User: The target is dihydrofolate reductase FolM from Enterobacterales: MEHHNSAPVLITGGARRIGLALARSFLQRDIPVIIAYRSDYPALNELKSLGATCIQGDFSTHDGIYRFADRVRQAAPKLRAVIHNASAWLAESAEVPPEQIMAAMLQIHVYTPYLLNQLLEPCLLGQGRQAQILST

The starting minibinder is: QSSVSIISDDDDDDLEELLAEAETPGIVSIIPQSEDEFTLEFYNVETGDTRYATLTIDDDDDFEFELDN

Predicted complex (target, then binder):
Amino acid sequence: MEHHNSAPVLITGGARRIGLALARSFLQRDIPVIIAYRSDYPALNELKSLGATCIQGDFSTHDGIYRFADRVRQAAPKLRAVIHNASAWLAESAEVPPEQIMAAMLQIHVYTPYLLNQLLEPCLLGQGRQAQILST
Amino acid sequence: QSSVSIISDDDDDDLEELLAEAETPGIVSIIPQSEDEFTLEFYNVETGDTRYATLTIDDDDDFEFELDN
Repeated sequence: MEHHNSAPVLITGGARRIGLALARSFLQRDIPVIIAYRSDYPALNELKSLGATCIQGDFSTHDGIYRFADRVRQAAPKLRAVIHNASAWLAESAEVPPEQIMAAMLQIHVYTPYLLNQLLEPCLLGQGRQAQILST
Repeated sequence: QSSVSIISDDDDDDLEELLAEAETPGIVSIIPQSEDEFTLEFYNVETGDTRYATLTIDDDDDFEFELDN
């Protein structure tokens, strides 16, 4: 029997190139999508019209990451997958002073996906564990 | 009118494979290597295993996906 999984896929920076193609493909297959974005841009309007849920987040700070994860959990307590498109996020960043470049790169490319994974992994594991606990 | 990033039959197969991997491992990281080349890291949240793939985008925005086996 085919299991219907209505939990959304979360894509960070999903409105640019690869993320946009993935989001469109999921939405065309009736898989719900949550798009993380920092600043509004035209491709978000297309994704919204296709039914995407767009949640603003600021991954340049730990507080921003925690608040974003909270909003995701409120919108979707279960997630089908998390796709990190960190390059799209950094490309949207304002110019970073030279003395802060390494910290900014580590924050966006290393810490953000790591912390998001820890905060959101229970939503991924809960799908499988809930089914196993119920012993269908 | 507008140009559409519609994937050819071959690109559709690659995208379907990518989507299946994303659903299986639970977490996907898209790591840029250059403007047109990306490493995809698939992390299976149940096993802790990691797999890698290369995604390349050509001049016509067609995707080429190769899962590391």

Expert: All structures and binding effects discussed here are computed, and none has been measured.

User: What does L15Y, written as the binder mutation L15→Y, do together with V28→A/I30→E/Y43→R? L15 touches target S25, Y43 has no steady contact, and V28 and I30 pair with the target's V82–H84 strand, with I30 also against I18, I83 and N85.

Expert: This variant ranks lower than the starting design, which remains the baseline. The model cannot place it confidently. Shrinking V28 and putting a charge beside the target's isoleucines may undermine hydrophobic packing, though any of the mutations could be responsible.

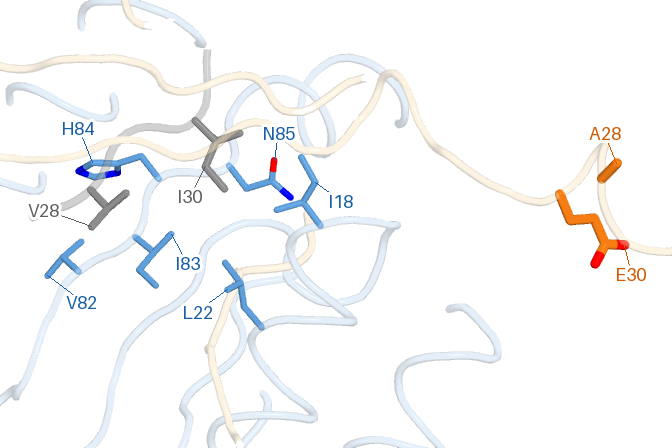
Binder I30→E/V28→A laid onto the earlier pose near target I18 and V82–N85, with old side chains gray, new ones orange and target residues blue. Here and below, any dashes link polar atoms that lie close in one sampled model; the discussion ignores those that don't recur across predictions.

User: What about S5→I/L19→Y? Binder S5 makes no steady contact, while L19, in the helix, rests on target F26 and R29.

Expert: It underperforms in silico. No reliable pose emerges, so there are no contacts to explain why.

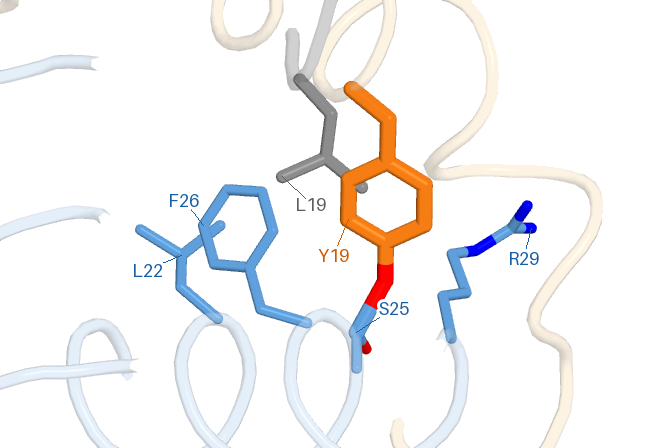
Binder L19→Y near target S25, F26 and R29.

User: And L19→Y/E23→Q/I27→P/F38→M? Besides L19's contacts, E23 forms a salt bridge with target R80, I27 touches target N117 and L124, and F38 touches target I18.

Expert: Binding is predicted to weaken, and the placement is uncertain. Proline may distort the pairing strand, and glutamine cannot form a salt bridge, but their effects are not separated.

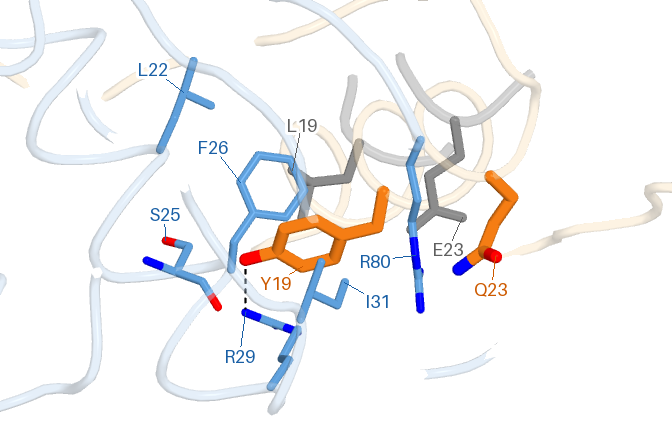
Binder L19→Y/E23→Q near target F26, R29 and R80.

User: How does V28→Y/I30→Y/D36→Q/V45→D fare? V28 and I30 lie on target I83, D36 pairs with target R17, and loop residue V45 meets target E121, L124 and L125.

Expert: It is less likely to bind, by the model, which finds no convincing pose. Tyrosines could crowd the paired strands, and aspartate seems ill suited to a patch of leucines and glutamate.

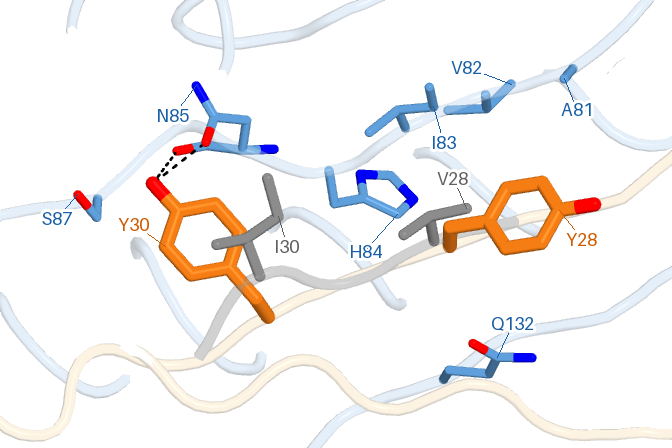
Binder I30→Y/V28→Y near target V82, I83, H84 and N85.

User: What happens with I27→Y/I57→K? I27 sits against target N117 and L124, and I57, in the third strand, against target I18.

Expert: The variant ranks lower, again without a dependable pose. Added bulk at 27 or charge at 57 may disturb these largely nonpolar contacts.

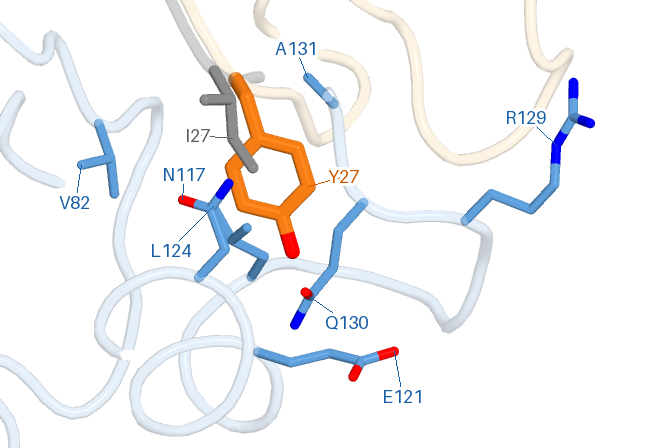
Binder I27→Y near target N117, E121 and L124.

User: Next is L15→M/G26→Q/V28→I/S29→T. L15 touches target S25. In the first strand, G26 makes a backbone hydrogen bond to target V82, V28 pairs with V82 and H84, and S29 grazes H84.

Expert: This one outperforms the start in silico and becomes the baseline. The pose shifts, M15 reaches target L22, and Q26's backbone bonds to target R80 as well as V82. I28 and T29 keep their predecessors' contacts. The longer pairing may help, since glutamine favors strands more than glycine does.

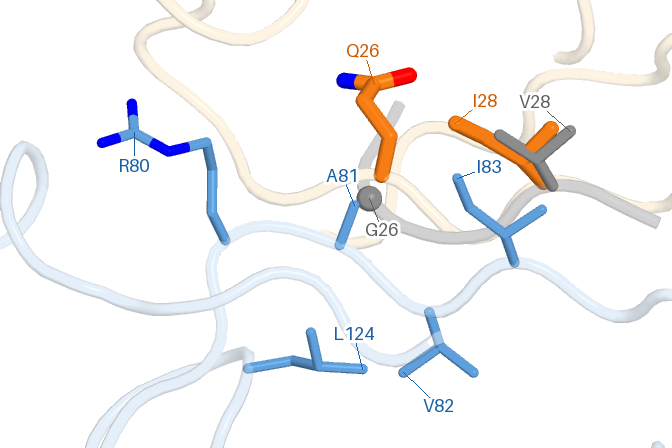
Binder V28→I/G26→Q beside target R80, V82 and I83.

User: What does V4→L/E16→Q/L19→Y/E35→D do? V4 has no steady partner. E16 now hydrogen-bonds to target S25 and touches F26 and R29. L19 meets target F26 and bonds to R80 through its backbone, as E35 does to R17.

Expert: It is predicted to weaken binding. Q16 hydrogen-bonds to target R29, Y19 lies on S25, F26 and R29 without the R80 bond, and D35 still reaches R17. Losing a negative charge near R29 is one possible cost.

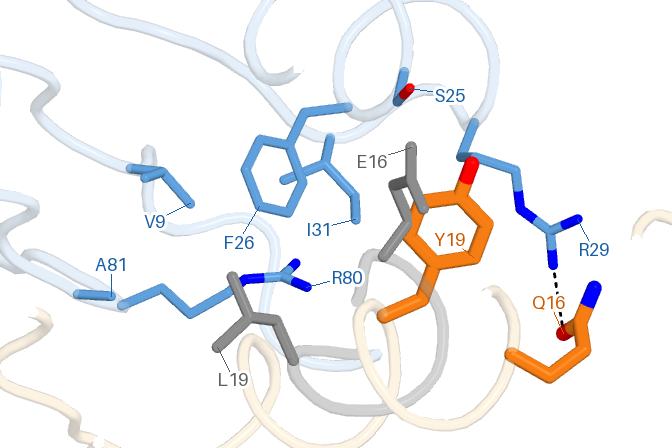
Binder L19→Y/E16→Q near target S25, F26, R29 and R80.

User: And L19→F/L55→T? L19 contacts target F26 and R80, while L55, in the third strand, covers target I18.

Expert: The pair ranks below the baseline. In a shifted pose, F19 keeps target F26 but loses the R80 bond, and T55 only brushes I18. Smaller, more polar threonine probably shields that isoleucine less well.

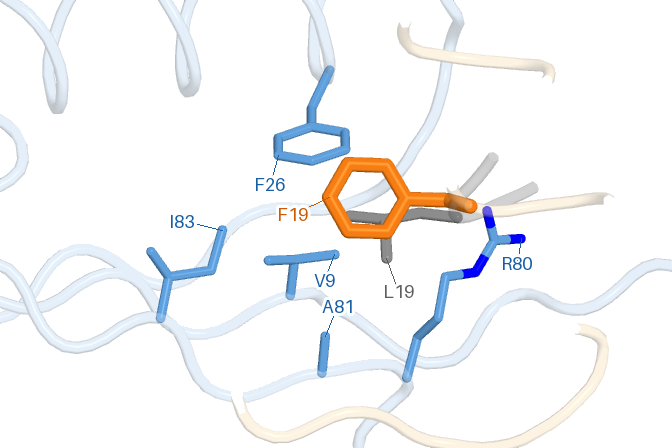
Binder L19→F near target F26 and R80.

User: What about D9→E/A22→L? Neither binder residue, D9 in a loop or A22 in the helix, steadily touches the target.

Expert: The variant is far more likely to bind, by the model, and is the new baseline. Binder L22 now nestles against target F26 and R80, while E9 stays uninvolved. Binder D12 and M15 also engage target R29, by a salt bridge and by packing. Leucine plausibly fills space that alanine leaves empty, although it is not tested alone.

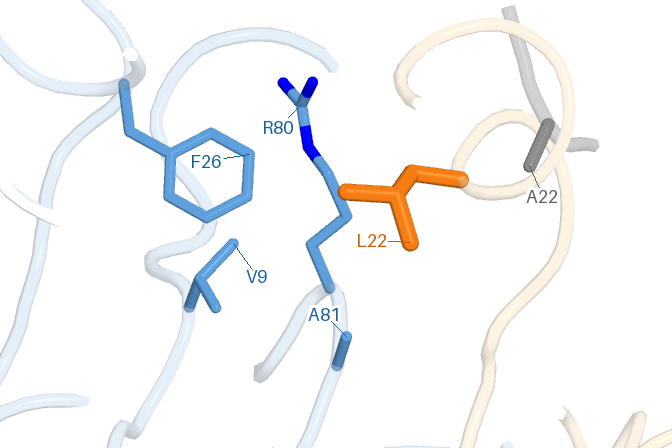
Binder A22→L near target V9, F26, R80 and A81.

User: How about I31→G/F63→L? Binder I31 has no steady contact, and F63, in the fourth strand, lies on target A21, L22 and S25.

Expert: It underperforms in silico. L63 keeps target A21 and L22 but loses S25, while binder L55 gains target L22. Glycine may loosen the first strand, but the contacts do not settle the cause.

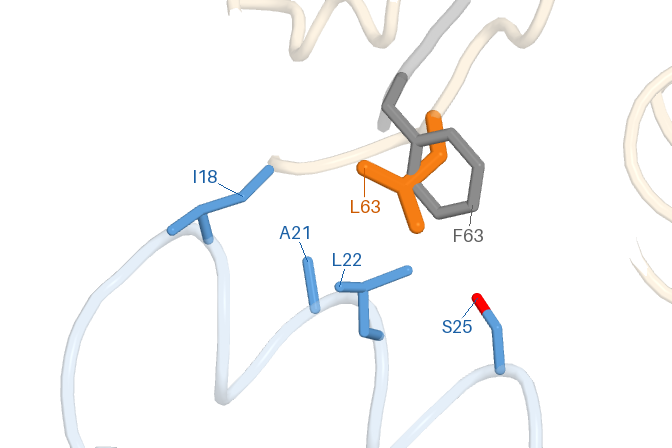
Binder F63→L near target A21, L22 and S25.

User: What comes of D12→R/Q26→E/I28→M/P32→R? D12 forms a salt bridge with target R29, Q26 and I28 pair along target R80–H84, and P32 grazes target S87.

Expert: Predicted binding weakens greatly. Neither arginine finds a steady partner, and E26 loses the backbone bond to target R80, though M28 keeps its contacts. Binder L22 trades target R80 for A81, and I57 loses target R17. Reversing the charge near R29 and shortening the strand pairing may both contribute.

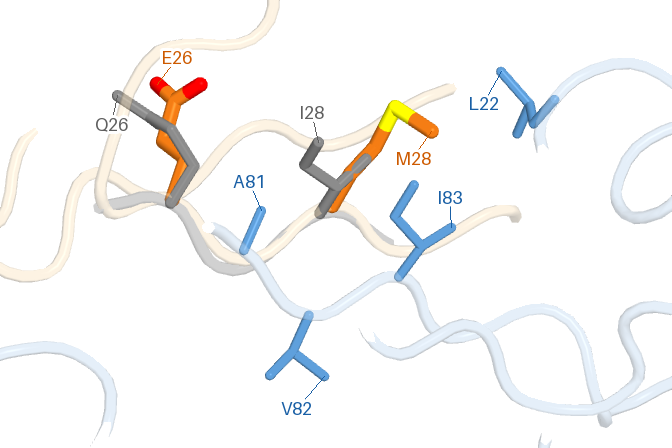
Binder I28→M/Q26→E near target A81, V82 and I83.

User: And D12→Y/M15→S/V45→A/F63→H? D12 pairs with target R29, and M15 covers S25, F26 and R29. V45 meets target E121, L124 and L125, and F63 meets target A21, L22 and S25.

Expert: This ranks far lower. The pose moves, Y12 only skims target R29, and S15 hydrogen-bonds to S25. A45 retains just L124, H63 disengages, and binder I57 and D58 lose target R17. Giving up so much nonpolar packing probably outweighs the new hydrogen bond.

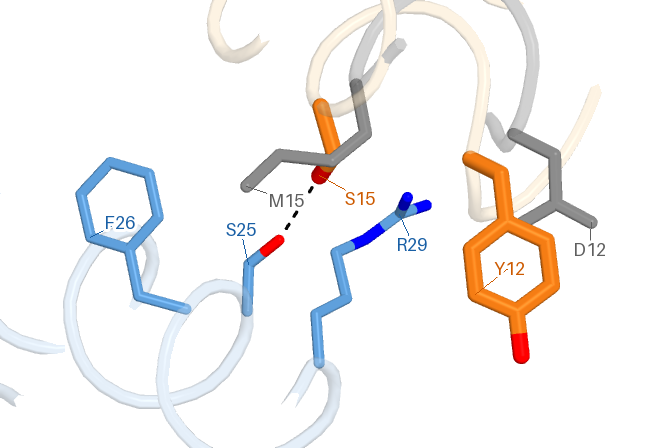
Binder M15→S/D12→Y near target S25, F26 and R29.

User: What does L19→Y/E21→I/T24→E/F63→L do? L19 now touches target F26 and I31, E21 has no steady contact, T24 grazes target R80, and F63 rests on target A21, L22 and S25.

Expert: It is predicted to strengthen binding and becomes the baseline. Y19 hydrogen-bonds to target S25 and spreads over F26, R29 and I31. I21 and E24 add no contacts, L63 loses target S25, and binder L55 gains target L22. E16 takes over the R29 salt bridge from D12, while M15 leaves target S25 and F26. Tyrosine's ring and hydroxyl seem to suit this mixed surface, but L19→Y and F63→L both appear in earlier losing variants, so their value probably depends on the surrounding sequence.

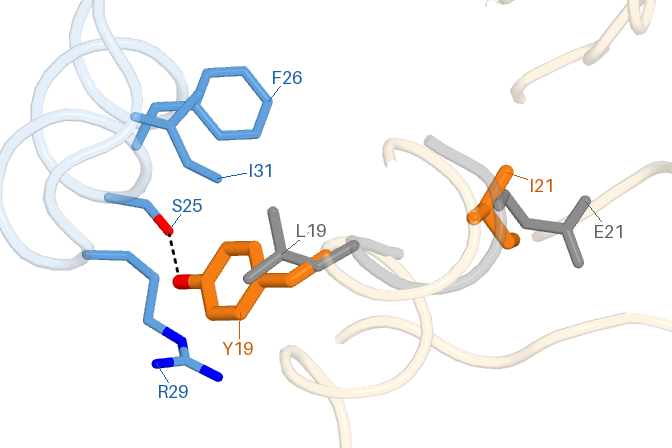
Binder L19→Y/E21→I near target S25, F26, R29 and I31.

User: What about Y19→H/L22→Y/I30→M/V45→A? Y19 spans target S25, F26, R29 and I31, and binder L22 touches F26 and R80. I30 lies along target I83–N85, and V45 on E121, L124 and L125.

Expert: The variant underperforms by a wide margin in silico. H19 keeps tyrosine's partners, and M30 even adds target I18 and L22. However, Y22 swaps target F26 for I31, and A45 merely brushes L125. The packing lost at 22 and 45 may matter more than what methionine adds.

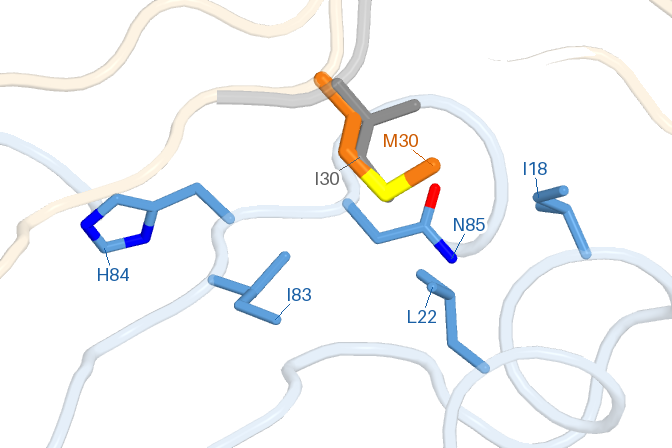
Binder I30→M near target I18, L22, I83, H84 and N85.

User: How does P32→F/L55→F/I57→P/D58→E fare? P32 grazes target S87, L55 covers target I18 and L22, I57 touches R17 and I18, and D58's backbone bonds to R17.

Expert: By the model, it is much less likely to bind. The pose shifts, F55 keeps only target I18, P57 hardly reaches R17, and F32 and E58 have no steady contact. Binder D36 and D61 also lose their salt bridges to target R17. Proline may deform the strand that organizes this region.

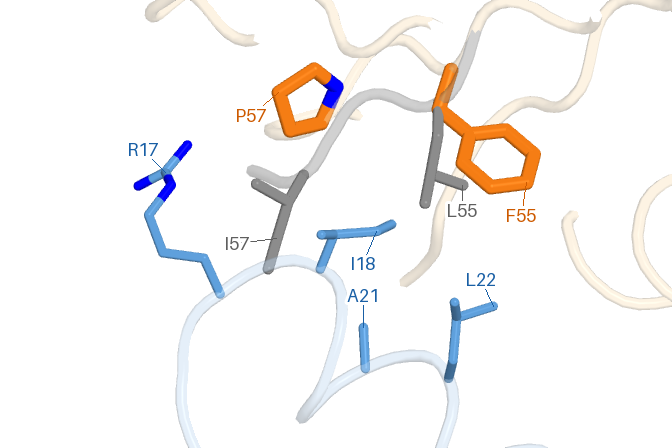
Binder L55→F/I57→P near target R17, I18 and L22.

User: And L22→Q/E24→Y? Binder L22 sits against target F26 and R80, and loop residue E24 lightly touches R80.

Expert: It ranks far lower. Q22 has the same partners as leucine, and Y24 reaches target R129, so the contacts alone do not explain the drop. A polar amide may fit poorly against F26, or the lost charge near R80 may matter.

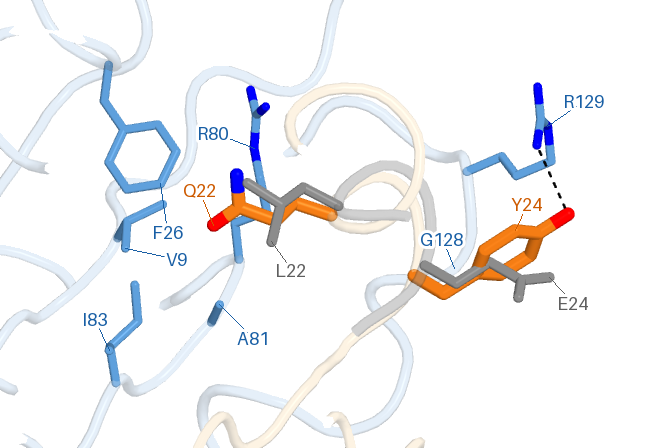
Binder L22→Q/E24→Y near target F26, R80 and R129.

User: Which design is best overall?

Expert: It is the one carrying L15→M/G26→Q/V28→I/S29→T, then D9→E/A22→L, then L19→Y/E21→I/T24→E/F63→L. It ranks far higher than the start, with a confidently predicted interface.

Its sequence is: QSSVSIISEDDDDDMEELYAILEEPQIITIIPQSEDEFTLEFYNVETGDTRYATLTIDDDDDLEFELDN

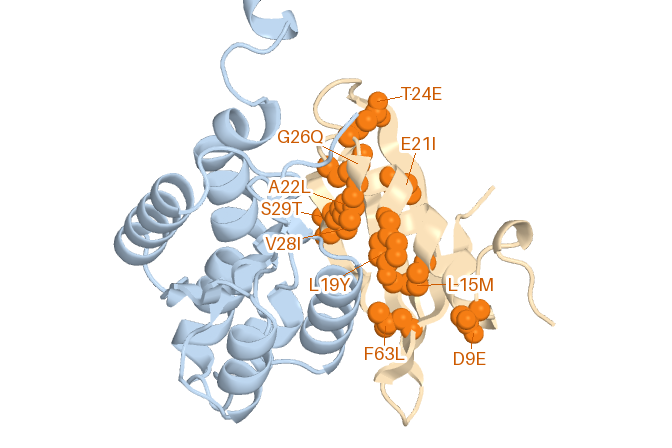
The whole final complex, with the target pale blue, the binder pale orange and side chains that differ from the start as orange spheres.

User: What does this target want from a binder?

Expert: The predictions favor a strand that pairs with target R80, V82 and H84 through binder Q26, I28 and I30, with the isoleucines covering target I83. They also favor nonpolar side chains around it: binder L18 and L22 on target F26, I27 and V45 at target L124, and F38, L55, I57 and L63 over target I18, A21 and L22. Tyrosine at binder 19 fits beside target S25 and F26 in the final sequence, though not in every background. Acidic residues complete the interface, with binder E16 facing target R29, and D36 and D61 facing R17.

The predictions disfavor proline at binder 27 or 57, small or polar replacements at 22, 45 and 55, charge on the hydrophobic patches, and removal of acids near the target's arginines. Because every variant combines mutations, these preferences for single positions remain inferences.